The binder covers a surface of the target, a 2'-5' RNA ligase from Eubacteriales, where strands bearing aromatic and small side chains are bordered by loops containing prolines, charged residues and further aromatic rings. It is a helical minibinder of 66 residues.

Target sequence: MEQLYLVAVPKTSLIDLAQRLRNQINEAFQIYGDFQPAFHVTVEVVKIQDNIDLDKAKEIIRRISKQFSPFSLEVTGFVFFPPPYKAITLAINKNNEIEILSGLIYEALREQGMIGREDFHSWKFHITVASPFGAKREWSAEEFNAAYMLVKDAKISGQCIIDTLELWRPIVTPTEMIADIFSLKG

Starting binder sequence: MDYSDEELNELMQDAYDFLVEKKGEEAVNKALAEKAFDFQEALEGLISDLMDEEDREEFFEQWDNR

All structures and binding outcomes described here are computed predictions, not measurements. Each step modifies the best design so far, called the parent sequence, and is compared with it. Replacements are always in the binder.

## Step 1: E41S

E41S is predicted to impair binding. In the third helix, E41 rests against target Y5 and T42 and hydrogen-bonds to target H40 and T42. Serine is probably too short to reach these partners, although the variant cannot be placed reliably enough to confirm this. The parent sequence keeps E41.

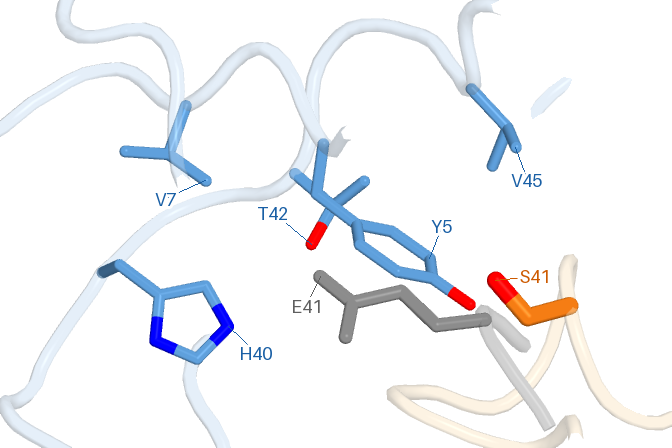
E41S with target Y5, H40 and T42, showing the old side chain in gray, the new one in orange and target residues in blue. Only one of the repeated predictions is pictured each time, with dashes for its possible hydrogen bonds; only those that persist from model to model count as bonds in the text.

## Step 2: A36L

With A36L, the modelled interaction gets much weaker. A36 lies in the loop before the third helix and shares a backbone hydrogen bond with target G134. Leucine could form the same bond, so its bulk may instead disturb the loop's close approach. No dependable binding geometry emerges, and alanine stays.

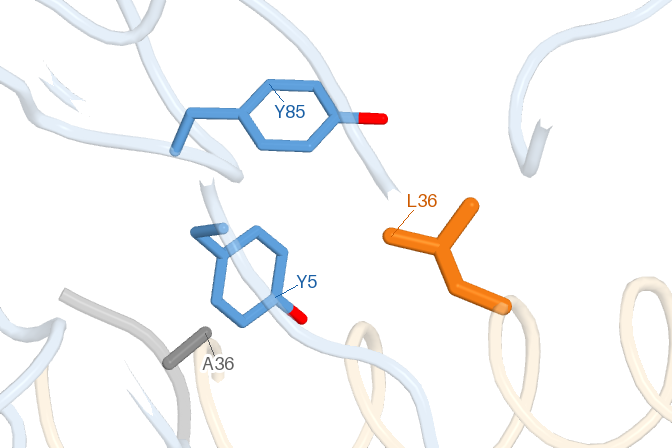
A36L, laid onto the earlier design's pose, with target Y5 and Y85.

## Step 3: Q40E

Q40E is predicted to impair binding severely. Q40, in the third helix, lies against target W123 and H126. Glutamate has a similar shape but exchanges a neutral amide, which can donate hydrogen bonds, for a charge that may be costly to bury. The variant's placement is uncertain, and it is discarded.

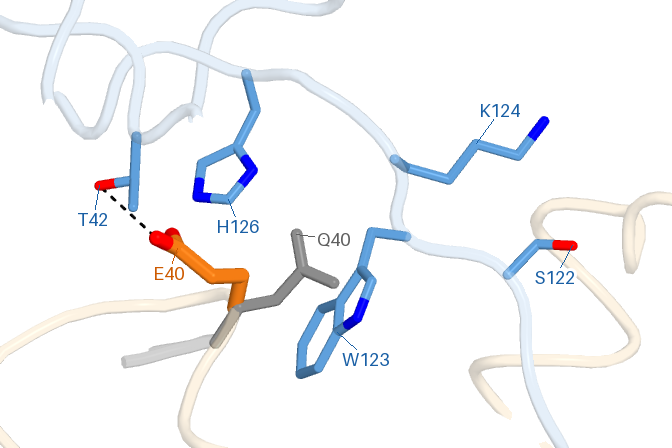
Q40E with target W123, K124 and H126.

## Step 4: L43P

The replacement L43P greatly weakens the modelled interaction. L43 only grazes target Y85, so that contact hardly explains the loss. Proline lacks the backbone hydrogen needed for helical bonding and probably distorts the third helix, which carries several interface residues. The complex becomes poorly defined, and leucine is retained.

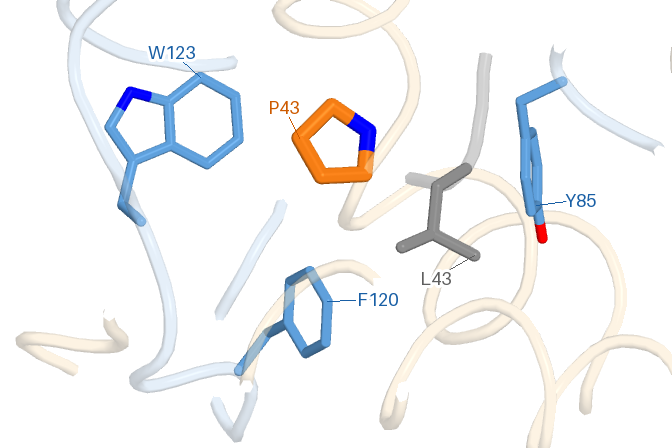
L43P, laid onto the earlier design's pose, with target Y85, F120 and W123.

## Step 5: G45N

G45N is predicted to improve binding. Glycine at this third-helix position scarcely reaches target Q3, whereas asparagine hydrogen-bonds to both Q3 and Y5, a plausible source of the gain. Elsewhere, binder L11 and E44 pick up contacts with target H121, while binder S48 loses its hydrogen bond to target K47. N45 enters the parent sequence.

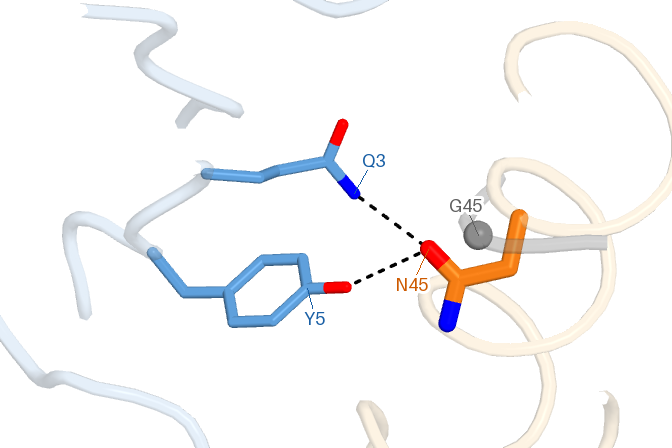
G45N with target Q3 and Y5.

## Step 6: L8Y+A42W

Under L8Y+A42W, the modelled interaction gets far weaker. L8, in the first helix, touches target K124, and A42, in the third, sits against target F133. Both replacements add large rings that could crowd these sites, but no trustworthy arrangement is obtained and this step cannot separate their effects. Neither is kept.

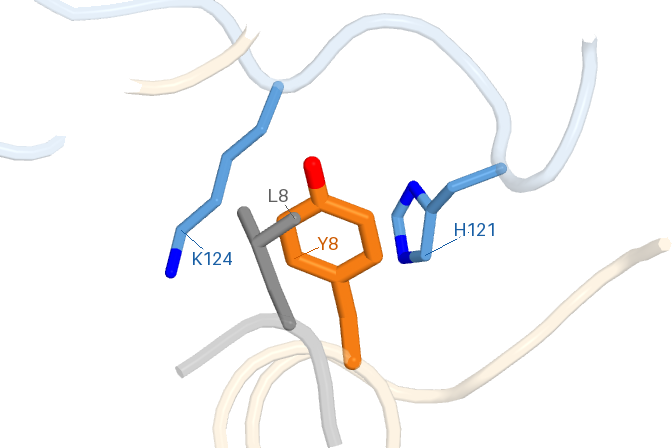
L8Y with target H121 and K124.

## Step 7: E44D

E44D is predicted to improve binding greatly. From the third helix, E44 leans on target R117 and hydrogen-bonds to target H121 and the backbone of E118. Aspartate keeps the H121 bond and lies against target E118 and F120. With the same charge on a side chain one carbon shorter, it may let the helix fit this target loop more snugly. Binder M1 also gains a backbone hydrogen bond to target S122, and binder L32 reaches target P84. The parent sequence now carries G45N+E44D.

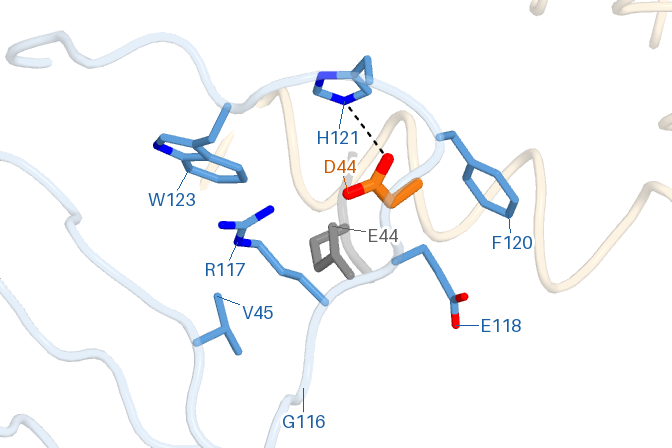
E44D with target R117, E118, F120 and H121.

## Step 8: Q40T

Q40T makes the modelled interaction much weaker. In the current parent sequence, Q40 nestles among target H121, W123 and K124, hydrogen-bonding to the K124 backbone and to H126. Threonine is polar but short and branched, and probably cannot span these partners. The variant has no reliable placement, so glutamine remains.

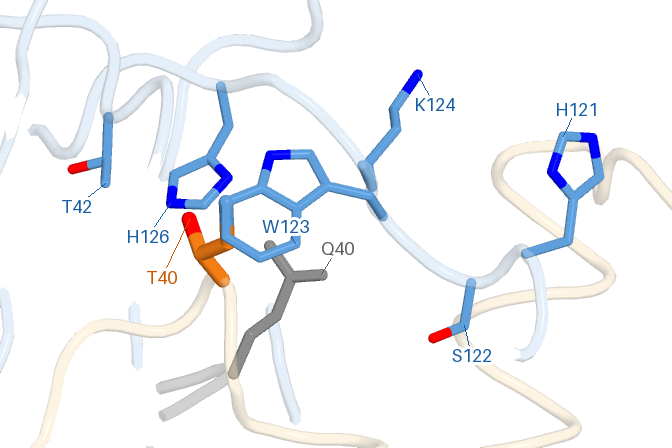
Q40T with target H121, W123, K124 and H126.

## Step 9: L8Y

On its own, L8Y is predicted to impair binding sharply. Leucine fits against target F81 and K124, while tyrosine meets target F120 and H121 in a shifted complex. Binder D2 loses its salt bridge with target K94, and binder M1 its bond to target S122. The larger ring apparently does not fit the leucine's site, and new contacts do not compensate. L8 is retained; the effect of A42W alone remains unknown.

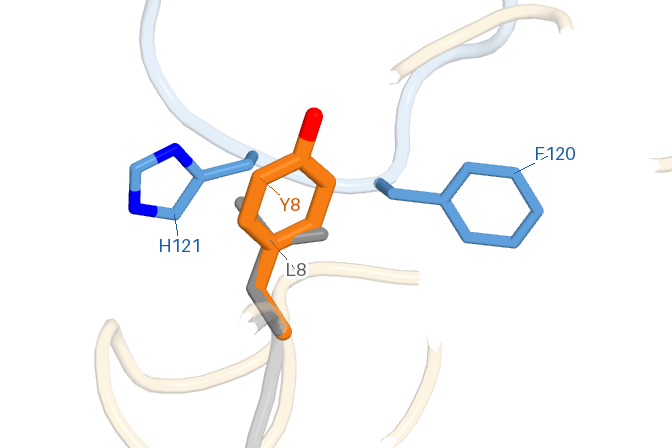
L8Y with target F120 and H121, the old binder laid onto the new pose.

## Step 10: Q40E+D44E

The pair Q40E+D44E leaves the modelled interaction far weaker. It removes the amide that bonds to target K124 and H126 and lengthens the acid beside target E118, F120 and H121. Steps 3 and 7 suggest that both replacements are unfavorable, though their shares here are unknown and the new contacts are unresolved. The parent sequence is unchanged.

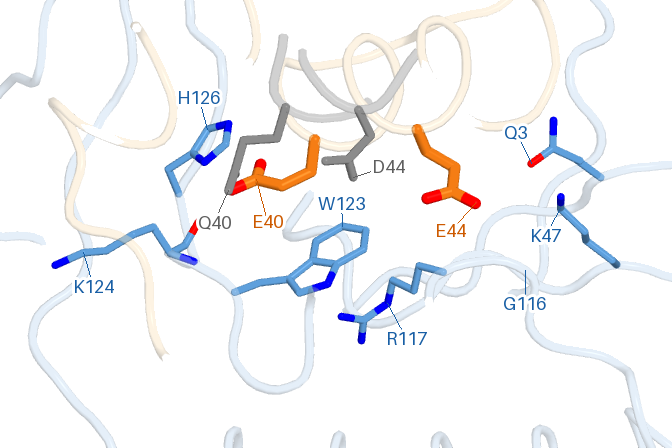
Q40E+D44E with target R117, W123, K124 and H126.

## Step 11: F39S

For F39S, the prediction is a large impairment of binding. Early in the third helix, F39 fills a site lined by target F81, A87, T89, H126 and F133. A small hydroxyl side chain would leave this largely nonpolar space unfilled, which may explain why no convincing complex is obtained. Phenylalanine stays.

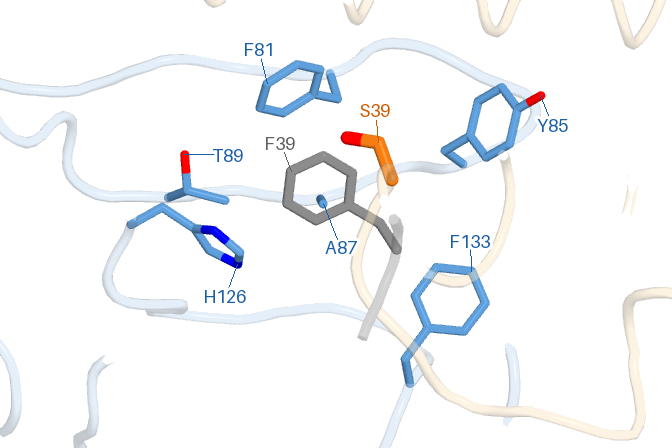
F39S, laid onto the earlier design's pose, with target F81, A87, T89, H126 and F133.

## Step 12: L11Y

L11Y leaves predicted binding essentially unchanged. In the first helix, leucine touches target H121, whereas tyrosine reaches target D119 and S122 on the same loop. Other contacts are both gained and lost, and the exchanges seem to balance. The position appears to have room for a ring, but L11 is kept.

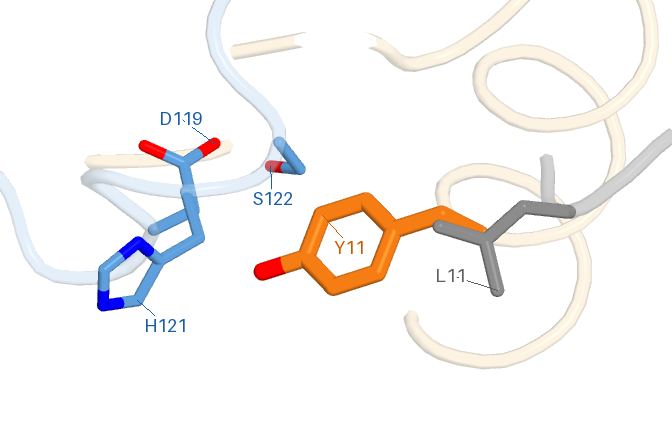
L11Y with target D119, H121 and S122.

## Step 13: S48Y

With S48Y, the modelled interaction gets weaker. S48, in the third helix, sits against target E118 and F120. Tyrosine contacts target G116 and R117 instead, and the binder shifts, losing the salt bridge from its D2 to target K94. The ring may be too large for the serine's place beside this loop, and it is not carried forward.

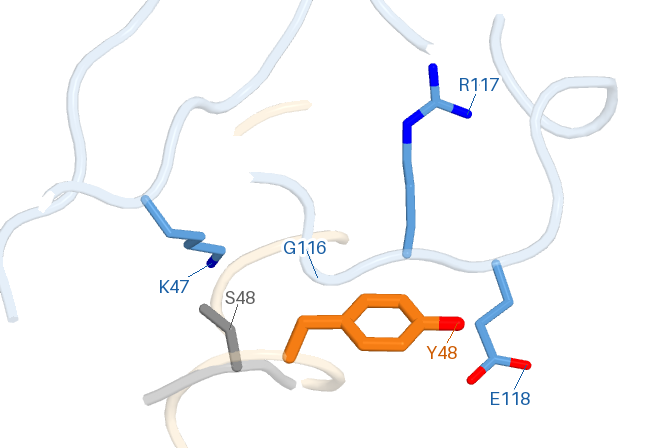
S48Y with target G116, R117 and E118, the old binder laid onto the new pose.

## Step 14: D38Q+S48Y

D38Q+S48Y is predicted to impair binding severely. Binder loop residue D38 touches target W123 and hydrogen-bonds to H126, while S48 adjoins target E118 and F120. Neither new side chain can be located with confidence. Because the loss exceeds that of S48Y alone, the longer, neutral glutamine probably adds harm in this combination, perhaps by disrupting the H126 bond. Both replacements are dropped.

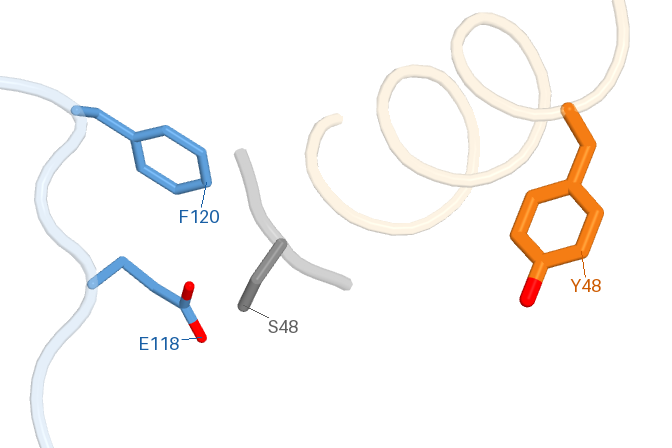
S48Y, laid onto the earlier design's pose, with target E118 and F120.

## Step 15: K35N+R56Q

After K35N+R56Q, the modelled interaction gets stronger. Binder loop position 35 makes no persistent target contact as either lysine or asparagine, and position 56, in the fourth helix, rests on target F120 both before and after. The contacts therefore do not explain the gain. The pair removes two positive charges, but neither replacement can be credited separately. Both are kept.

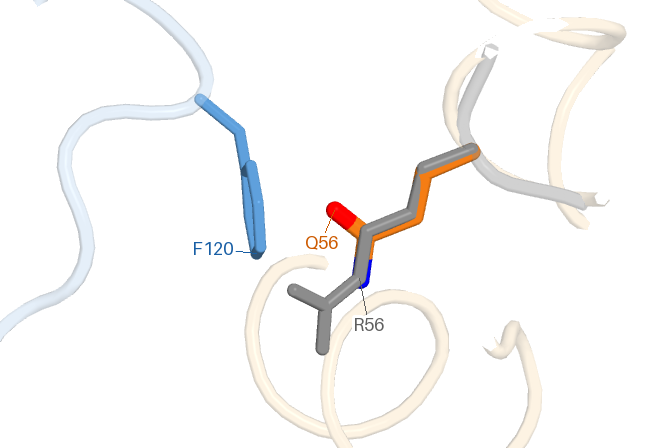
R56Q with target F120.

## The final design and the target's preferences

The best design carries K35N+E44D+G45N+R56Q and is predicted to bind much better than the starting binder, with a confidently modelled interface.

Final binder sequence: MDYSDEELNELMQDAYDFLVEKKGEEAVNKALAENAFDFQEALDNLISDLMDEEDQEEFFEQWDNR

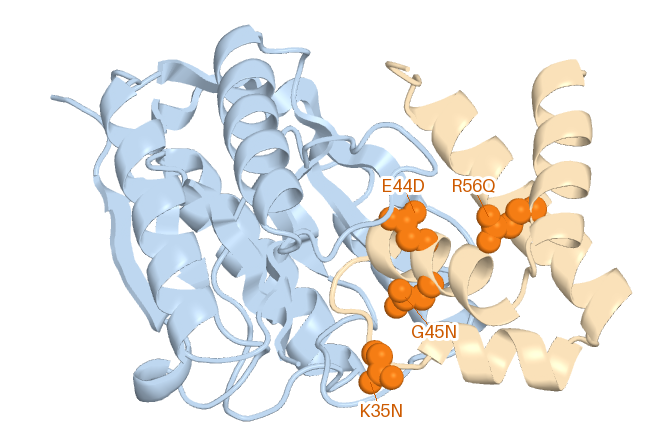
The whole final complex, with the target in pale blue, the binder in pale orange and side chains that differ from the start as orange spheres.

The predictions favor an interface centered on the binder's third helix and the loop before it. Position 39 suits an aromatic ring among target F81, H126 and F133, and position 40 a neutral amide long enough to bond to target K124 and H126. Glutamate is preferred to serine at 41, aspartate to glutamate at 44, and probably aspartate to glutamine at 38. Asparagine is favored over glycine at 45, although in the final complex it is binder E41 that bonds to target Q3 and Y5. In the first helix, leucine at 8 suits target F81 and K124, while position 11 tolerates tyrosine. N35 and Q56 are favored as a pair.

The predictions disfavor added bulk at binder positions 8, 36 and 48, proline at 43, a small polar residue at 39, and an acidic or shortened side chain at 40.